# Editing a nanobody against a Mesorhizobium DUF982 protein

The target is a DUF982 domain-containing protein from Mesorhizobium liriopis: MEHLSFHTPLVIFARDPSEVVLISTVAEALAFLFVRAQREDNRHWKAALESCRIAELGRGTTTAARSTFVAAIRQAGMLVDVNLAAI

The starting binder is a nanobody (VHH): DVQLVESGGGLVQPGGSLRLSCAASGRTISNYISGWFRQAPGKEREFVVAINRDGLKLDAVSLEGRFTISRDNAKNTVYLQINSLRPEDTAVYYCASANPSSGYGVTIVDYMDYWGQGTLVTVSS

The two are predicted to dock like this:
Amino acid sequence: MEHLSFHTPLVIFARDPSEVVLISTVAEALAFLFVRAQREDNRHWKAALESCRIAELGRGTTTAARSTFVAAIRQAGMLVDVNLAAI
Amino acid sequence: DVQLVESGGGLVQPGGSLRLSCAASGRTISNYISGWFRQAPGKEREFVVAINRDGLKLDAVSLEGRFTISRDNAKNTVYLQINSLRPEDTAVYYCASANPSSGYGVTIVDYMDYWGQGTLVTVSS
Repeated sequence: MEHLSFHTPLVIFARDPSEVVLISTVAEALAFLFVRAQREDNRHWKAALESCRIAELGRGTTTAARSTFVAAIRQAGMLVDVNLAAI
Repeated sequence: DVQLVESGGGLVQPGGSLRLSCAASGRTISNYISGWFRQAPGKEREFVVAINRDGLKLDAVSLEGRFTISRDNAKNTVYLQINSLRPEDTAVYYCASANPSSGYGVTIVDYMDYWGQGTLVTVSS
């Protein structure tokens, strides 16, 4: 398991089935994106996959991987808890 | 239901290569995410490689690209090519598959719904 940990964990309301998933590392985010690949042409999903993979290879940052993942999850309509400081 | 049967394990020398096969029955393998995992004695099962329904491949970075997954839809079979074998690669290798929508896990191993019984690869020291 990769130890590229997010600064703050993400809370995702996944669908099919509906459940709460906690994503704390680049490896977990990458697995989620890989397994739940979107049927439609979803450039946010593809960008997040690439950003997570680049981070695993040491060519990108964990911050970039997290940001692109959040964008993909938000676009997909899955609730993401990224405002821990605001709430 | 999907049934998975691995084959091709055996004793190999360091630096050698080996191809493992995973024959699937019950459903067309191209409609599933397929992966290879391994478990050495006394260790947790670890992710090796996977291929999703769209053909995107993912490998464990720690394995330095020595492991390659491929899929032959005509034979309903998934393969693992292992190159530059090391004694540390000695393990039982498992084929696994998942429905794309069966997301209960947080890592790739946790997503897998169906598992083969495994095939032993021994790399002489």

The site centers on a target helix bearing the nonpolar Leu30, Ala31, Phe34 and Val35. Around it lie a loop from Arg36 to Arg39, a helix carrying Leu49, Arg53 and Glu56, and a stretch from Ala14 to Val21. Numbering is sequential along each chain and follows no antibody scheme.

All structures and changes in binding described here are computed, not measured. Each candidate is built from and compared with the parent sequence, meaning the best design so far.

## CDR2 and CDR3 on the central helix

The first candidate combines Leu58→Ala and Tyr104→Arg. In CDR2, Leu58 rests against target Leu30, Phe34 and Arg53, while Tyr104 in CDR3 meets target Pro17 and Glu19. The pair scores far below the parent sequence, and no reliable bound arrangement emerges. Alanine may be too small to cover this nonpolar patch, though the arginine could also be responsible.

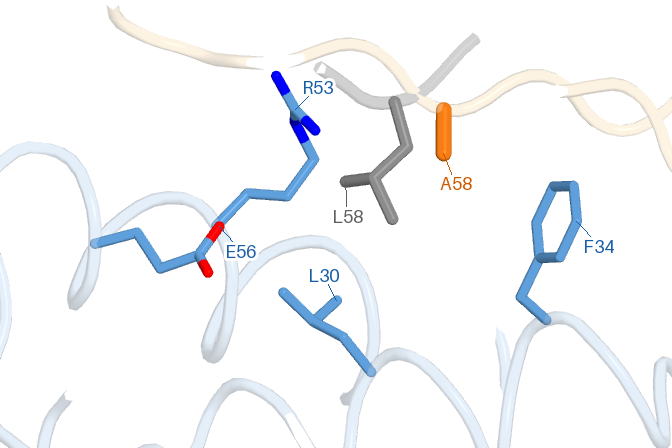
Leu58→Ala is shown with the old side chain in gray, the new one in orange, and target Leu30, Phe34, Arg53 and Glu56 in blue. Each close-up shows one of several predicted models, with close polar atoms joined by dashes; only those that persist from model to model count as bonds in the text.

Next come Asn52→Pro and Tyr111→Ile. Asn52 touches target Phe34, and Tyr111 covers target Ala31 and Val35. The calculation disfavors this candidate. Proline still meets Phe34, but isoleucine only grazes Val35. The binder shifts, gaining contacts through its Lys57 while its Asp59 loses a salt bridge and a backbone hydrogen bond to target Arg53. Either proline's rigidity or isoleucine's shorter reach might cause the shift.

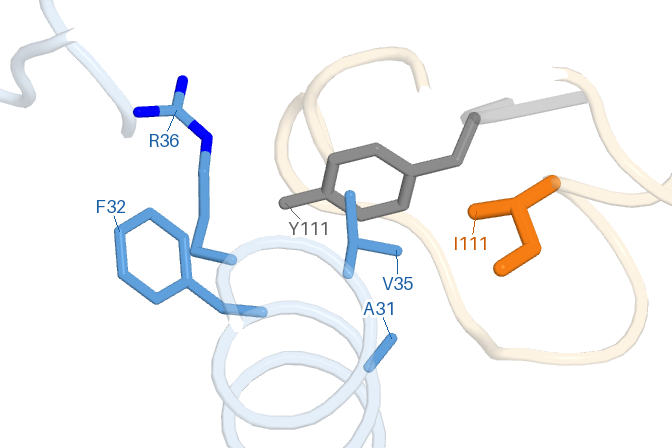
Tyr111→Ile appears beside target Ala31, Phe32, Val35 and Arg36.

Asp54→Gln and Asp59→Leu remove two negative charges from CDR2. Asp54 skims target Ala37 and Gln38, and Asp59 pairs with target Arg53. Predicted binding is about the same, so the parent sequence stays. Gln54 settles against Ala37, and Leu59 keeps the backbone hydrogen bond without the salt bridge. New contacts here and through binder Ile33 and Tyr104 may offset that loss.

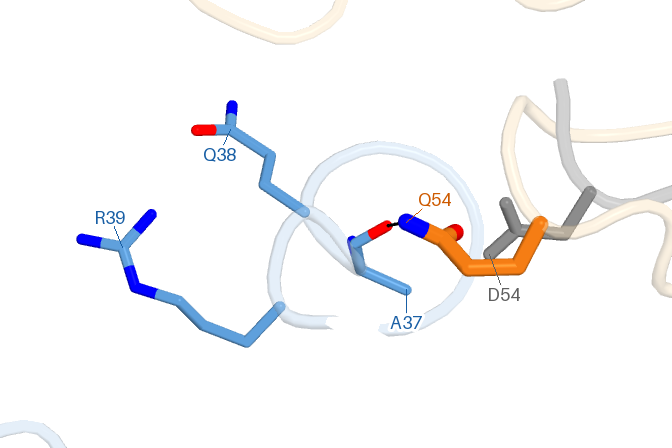
Asp54→Gln is drawn with target Ala37, Gln38 and Arg39.

In CDR3, Pro100→Phe changes a residue with no lasting target contact, and Tyr111→Val shrinks the side chain over target Ala31 and Val35. This candidate scores roughly level with the parent sequence and is not kept. Phe100 finds no steady partner, while Val111 retains only Val35. In this setting, a ring at position 111 seems dispensable.

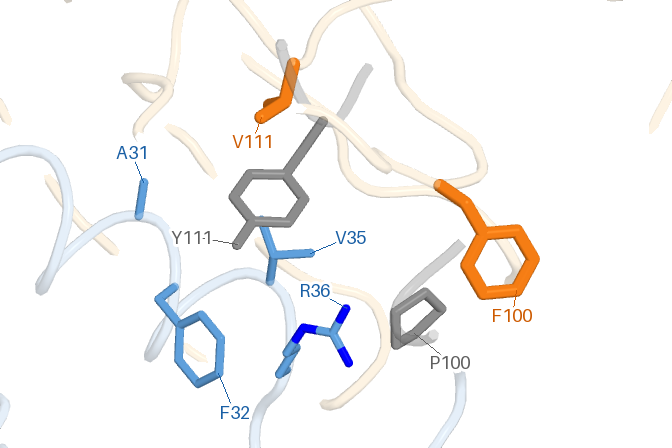
Tyr111→Val and Pro100→Phe are shown with target Ala31, Phe32, Val35 and Arg36.

Pro100→Thr, Tyr104→Phe and Ile108→Leu are tried together. Pro100 has no steady partner, Tyr104 lies against target Pro17 and Glu19, and Ile108 touches target Ala31. The result is expected to be a stronger binder and becomes the parent sequence. Leu108 reaches target Phe34 as well as Ala31, and binder Tyr111 gains a hydrogen bond to target Arg36. Thr100 and Phe104 make only glancing contacts. Leucine's shape may fit the helix better, but its effect is not isolated.

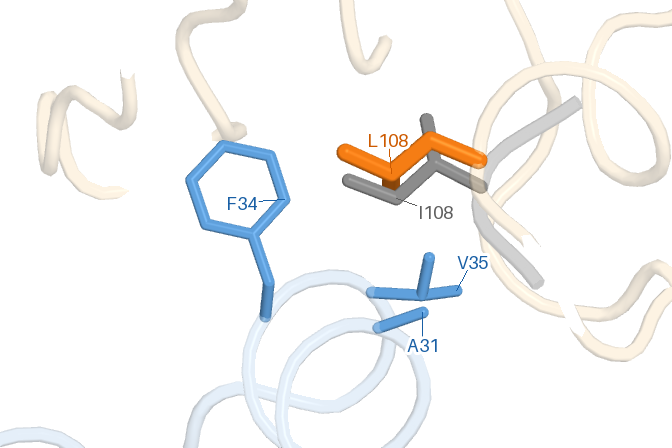
Ile108→Leu appears with target Ala31, Phe34 and Val35.

## The end of the central helix and the adjoining loop

Asn52→Tyr is paired with Gly103→Lys. In the current parent sequence, Asn52 both touches target Phe34 and hydrogen-bonds to its backbone, while Gly103 brushes target Pro17 and Glu19. The calculation strongly disfavors the pair and cannot place the binder with confidence. A tyrosine ring may not fit where a small amide approaches the backbone, and replacing glycine may strain CDR3.

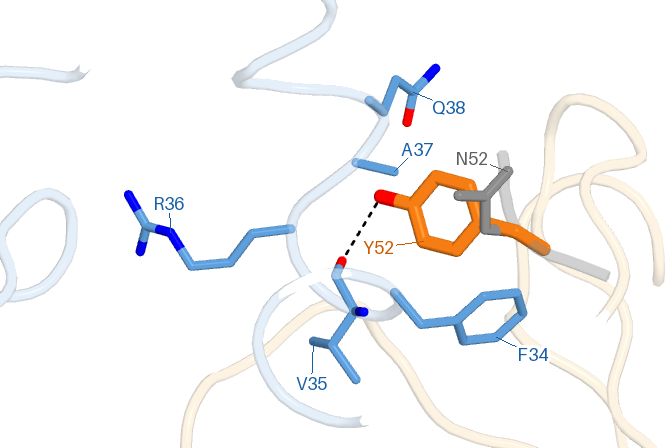
Asn52→Tyr is drawn beside target Phe34 through Gln38.

Leu108→Arg and Tyr111→Phe alter two residues touching target Ala31. Leu108 also meets target Phe34, and Tyr111 meets target Val35 and bonds to Arg36. This candidate is expected to be a weaker binder. Arg108 holds no stable contact, and Phe111 keeps only Val35. The binder shifts, gaining contacts with target Pro17, Val21 and Ile23. A charge probably suits the nonpolar helix poorly, and phenylalanine lacks tyrosine's hydrogen-bonding hydroxyl.

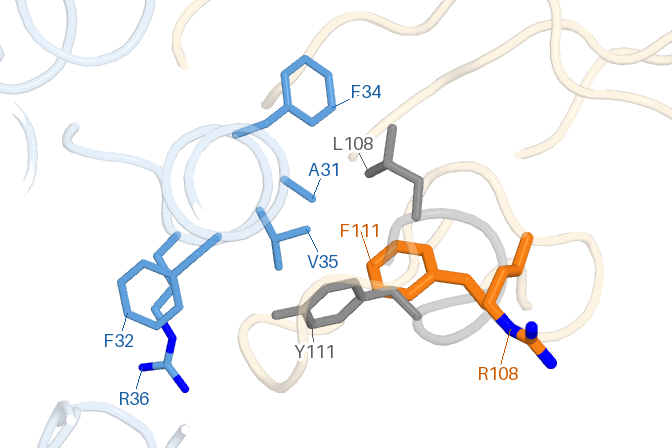
Tyr111→Phe and Leu108→Arg appear with target Ala31, Phe34, Val35 and Arg36.

Asn52→Phe and Asp54→Asn replace the amide bonded to target Phe34 and the acid skimming target Ala37 and Gln38. The candidate falls far below the parent sequence in the calculation, with no dependable model of the complex. Since a candidate with glutamine at position 54 is tolerated, the bulky ring at 52 is the likelier cause.

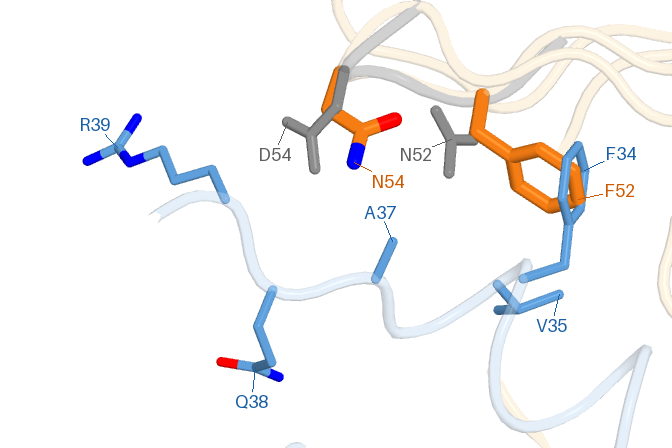
Asn52→Phe and Asp54→Asn are overlaid on the parent sequence's pose, near target Phe34, Val35, Ala37, Gln38 and Arg39.

## CDR2 across the two helices

Leu58→Trp enlarges the residue lying against target Leu30, Phe34 and Arg53, while Thr100→Pro restores proline where threonine grazes target Asp16 and Val35. The calculation favors this candidate, and both edits carry forward. Trp58 spans target Leu30, Ala31, Phe34 and Glu56 and hydrogen-bonds to that glutamate. Pro100 only brushes Val35, and binder Leu108 loosens its contacts. The indole plausibly helps by offering a broad nonpolar face together with an NH donor.

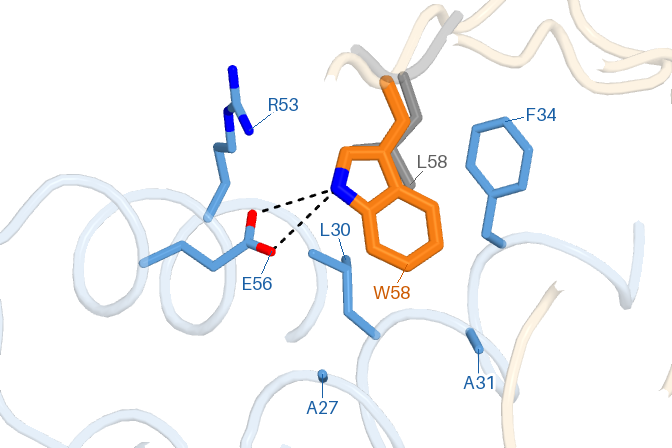
Leu58→Trp is shown among target Leu30, Ala31, Phe34, Arg53 and Glu56.

The next edits are Arg53→Lys and Asp59→Leu. The binder's Arg53 touches target Ala37 and sits near the similarly charged target Arg39, while Asp59 forms its salt bridge with the target's Arg53. The pair scores below the parent sequence. Lys53 scarcely reaches Ala37, and Leu59 keeps only the backbone hydrogen bond. Because an earlier candidate tolerates Asp59→Leu, the cost may come from the lysine, or from losing the bridge with less compensation.

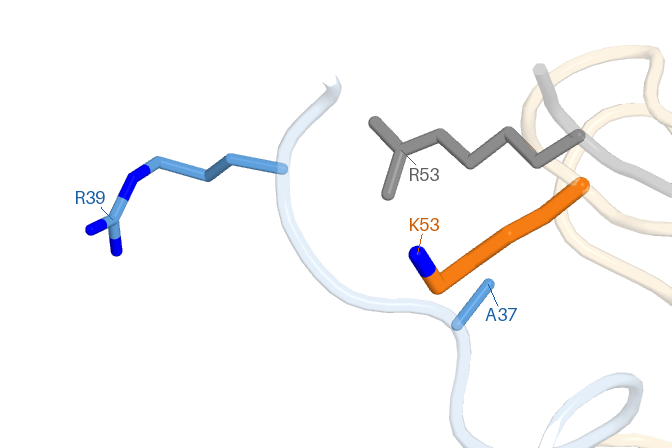
Binder Arg53→Lys appears beside target Ala37 and Arg39.

Trp58→Tyr, Ser102→Tyr and Gly103→Asn change the ring spanning both target helices and two CDR3 residues without lasting contacts. A much weaker binder is expected. Tyr58 keeps target Leu30, Phe34 and the hydrogen bond to Glu56, but loses Ala31. Tyr102 spreads over target Ala31, Phe32, Val35 and Arg36, while binder Val106 and Tyr111 lose contacts with the central helix. The added CDR3 ring may be displacing its neighbors, so new contacts need not mean a better fit.

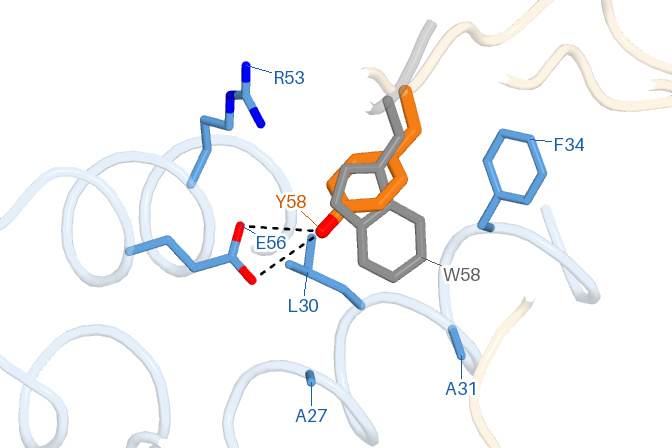
Trp58→Tyr is drawn with target Leu30, Ala31, Phe34, Arg53 and Glu56.

## Around target Phe34 and Val35

Asn52→Ile, Leu56→His and Leu108→Glu all border target Phe34. Asn52 bonds to its backbone, Leu56 touches it and target Leu49, and Leu108 now only skims it. The combination is heavily disfavored by the calculation, and no trustworthy placement results. Isoleucine cannot supply the side-chain hydrogen bond, and the other edits bring polarity to a nonpolar surface, so any of them could contribute.

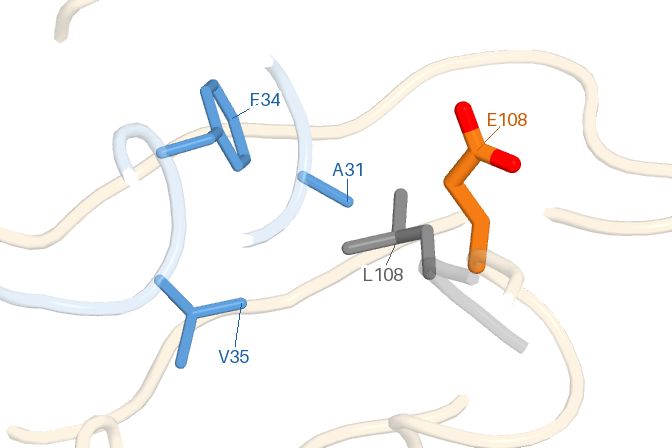
Leu108→Glu is overlaid on the parent sequence's pose, beside target Ala31, Phe34 and Val35.

Ile33→Val accompanies two reversions, Trp58→Leu and Phe104→Tyr. Ile33 in CDR1 touches target Phe34 and Val35, Trp58 bridges the helices, and Phe104 meets target Glu19. The calculation finds little difference, and the parent sequence stands. Val33 keeps isoleucine's partners, and Tyr104 makes only faint contacts. Leu58 trades target Ala31 and Glu56 for Arg53, while binder Leu108 regains Ala31. Positions 58 and 108 may therefore share the work of covering this surface.

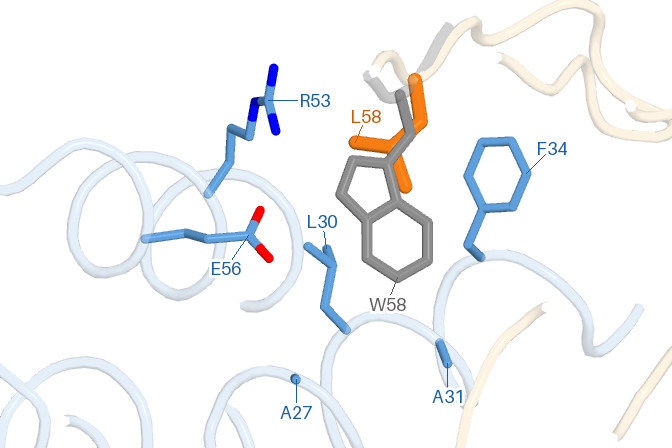
Trp58→Leu appears among target Leu30, Ala31, Phe34, Arg53 and Glu56.

Another candidate carries Arg53→Asn, Leu108→Phe and Tyr111→Gly. Binder Arg53 meets target Ala37, Leu108 grazes the central helix, and Tyr111 engages target Ala31, Val35 and Arg36. It scores far below the parent sequence. Phe108 covers target Leu30, Ala31 and Phe34, but Gly111 holds nothing steadily and Asn53 only brushes target Gln38. Binder Trp58 also changes partners, losing its bond to target Glu56. Emptying position 111 and crowding the tryptophan are both plausible costs.

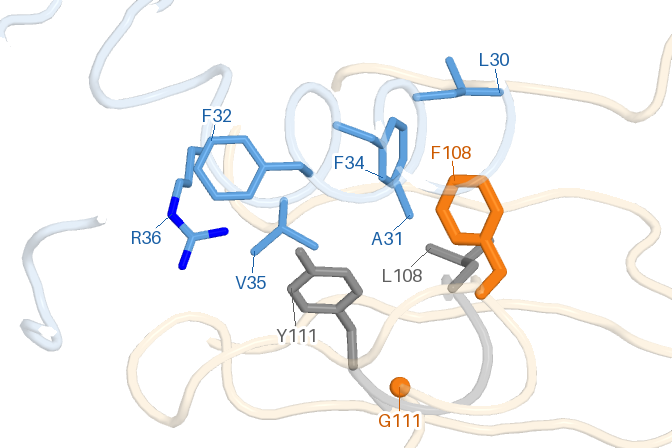
Leu108→Phe and Tyr111→Gly are shown with target Leu30, Ala31, Phe34, Val35 and Arg36.

Leu56→His and Tyr111→Leu replace the leucine against target Phe34 and Leu49 and the tyrosine against target Ala31, Val35 and Arg36. Weaker binding is predicted. His56 hardly reaches Phe34, and Leu111 retains Val35 alone. Thinner nonpolar coverage and the lost hydrogen bond to Arg36 may both matter.

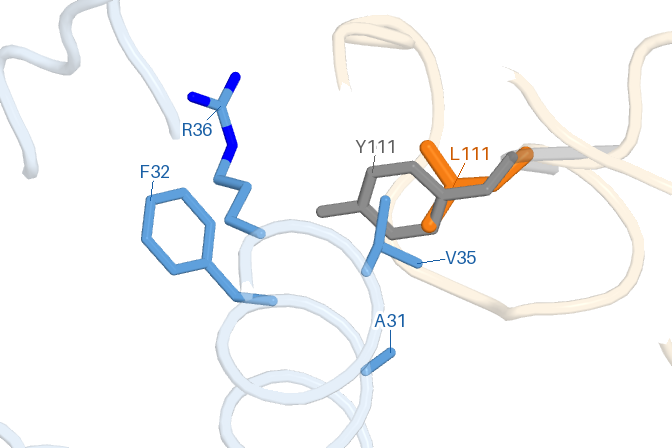
Tyr111→Leu is drawn beside target Ala31, Phe32, Val35 and Arg36.

## CDR1 and the middle of CDR3

Ile33→Val returns with Leu56→Ile and Thr107→Leu. Ile33 touches target Phe34 and Val35, Leu56 touches target Phe34 and Leu49, and Thr107 skims target Ala31. This candidate scores above the parent sequence and replaces it. Leu107 rests against target Ala27, and binder Pro100 and Ser102 gain backbone hydrogen bonds to target Arg36. Val33 keeps only Phe34, and Ile56 makes lighter contact than leucine. The benefit may thus arise in CDR3, though no single edit can be credited.

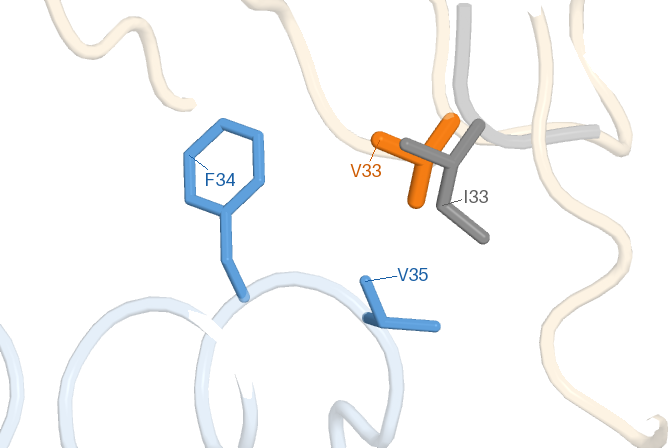
Ile33→Val appears with target Phe34 and Val35.

Val33→Lys, Ser101→Phe and Val106→Gly follow. Val33 lies against target Phe34, Ser101 brushes target Asp16, Pro17 and Arg36, and Val106 meets target Glu28. The calculation strongly disfavors the set. Lys33 touches target Val35 and bonds to its backbone, but Phe101 and Gly106 make only slight contacts, and the backbone bonds from Pro100 and Ser102 to Arg36 disappear. Added bulk and a flexible glycine may reshape CDR3.

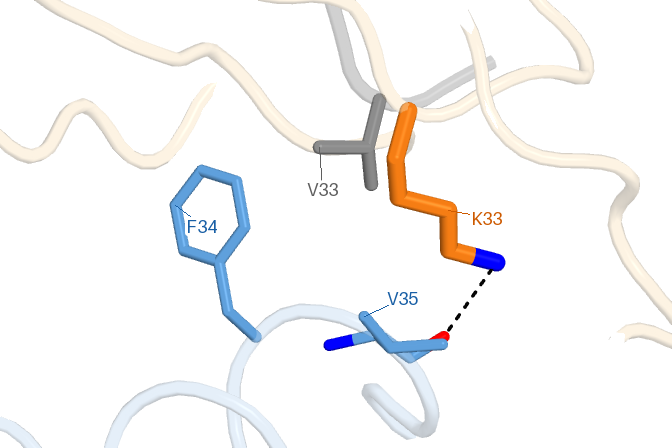
Val33→Lys is shown beside target Phe34 and Val35.

## The whole interface

The best design carries Ile33→Val, Leu56→Ile, Leu58→Trp, Tyr104→Phe, Thr107→Leu and Ile108→Leu. It scores far above the starting nanobody, and its interface is predicted with confidence.

Its sequence is: DVQLVESGGGLVQPGGSLRLSCAASGRTISNYVSGWFRQAPGKEREFVVAINRDGIKWDAVSLEGRFTISRDNAKNTVYLQINSLRPEDTAVYYCASANPSSGFGVLLVDYMDYWGQGTLVTVSS

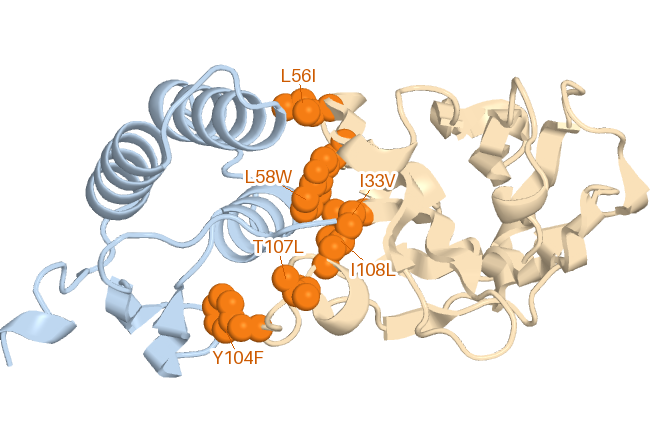
The final complex shows the target in pale blue and the binder in pale orange, with side chains that differ from the start as orange spheres.

Against this target, the predictions favor nonpolar coverage of the central helix. Binder Val33, Ala50, Asn52 and Trp58 surround target Phe34, while Val106, Leu107, Leu108 and Tyr111 follow the helix from target Ala27 to Val35. Position 58 suits a sizable hydrophobic residue, with tryptophan retained and leucine workable. Aliphatic side chains fare best at 33, 56, 107 and 108, as does the small amide of asparagine at 52.

At the edges, the favored model sets the ring of Phe104 against the target's Ala14 to Val21 stretch, Phe32 and Arg36. It also gives charged target residues polar partners: binder Asp59 for Arg53, Trp58 for Glu56, and the CDR3 backbone for Arg36.

The predictions argue against replacing Asn52, placing a charge at 33 or 108, putting histidine at 56, adding rings at 101 or 102, and cutting 58, 106 or 111 down to a minimal residue. Every candidate combines edits, so these preferences are inferences from combinations and may not hold for each edit alone.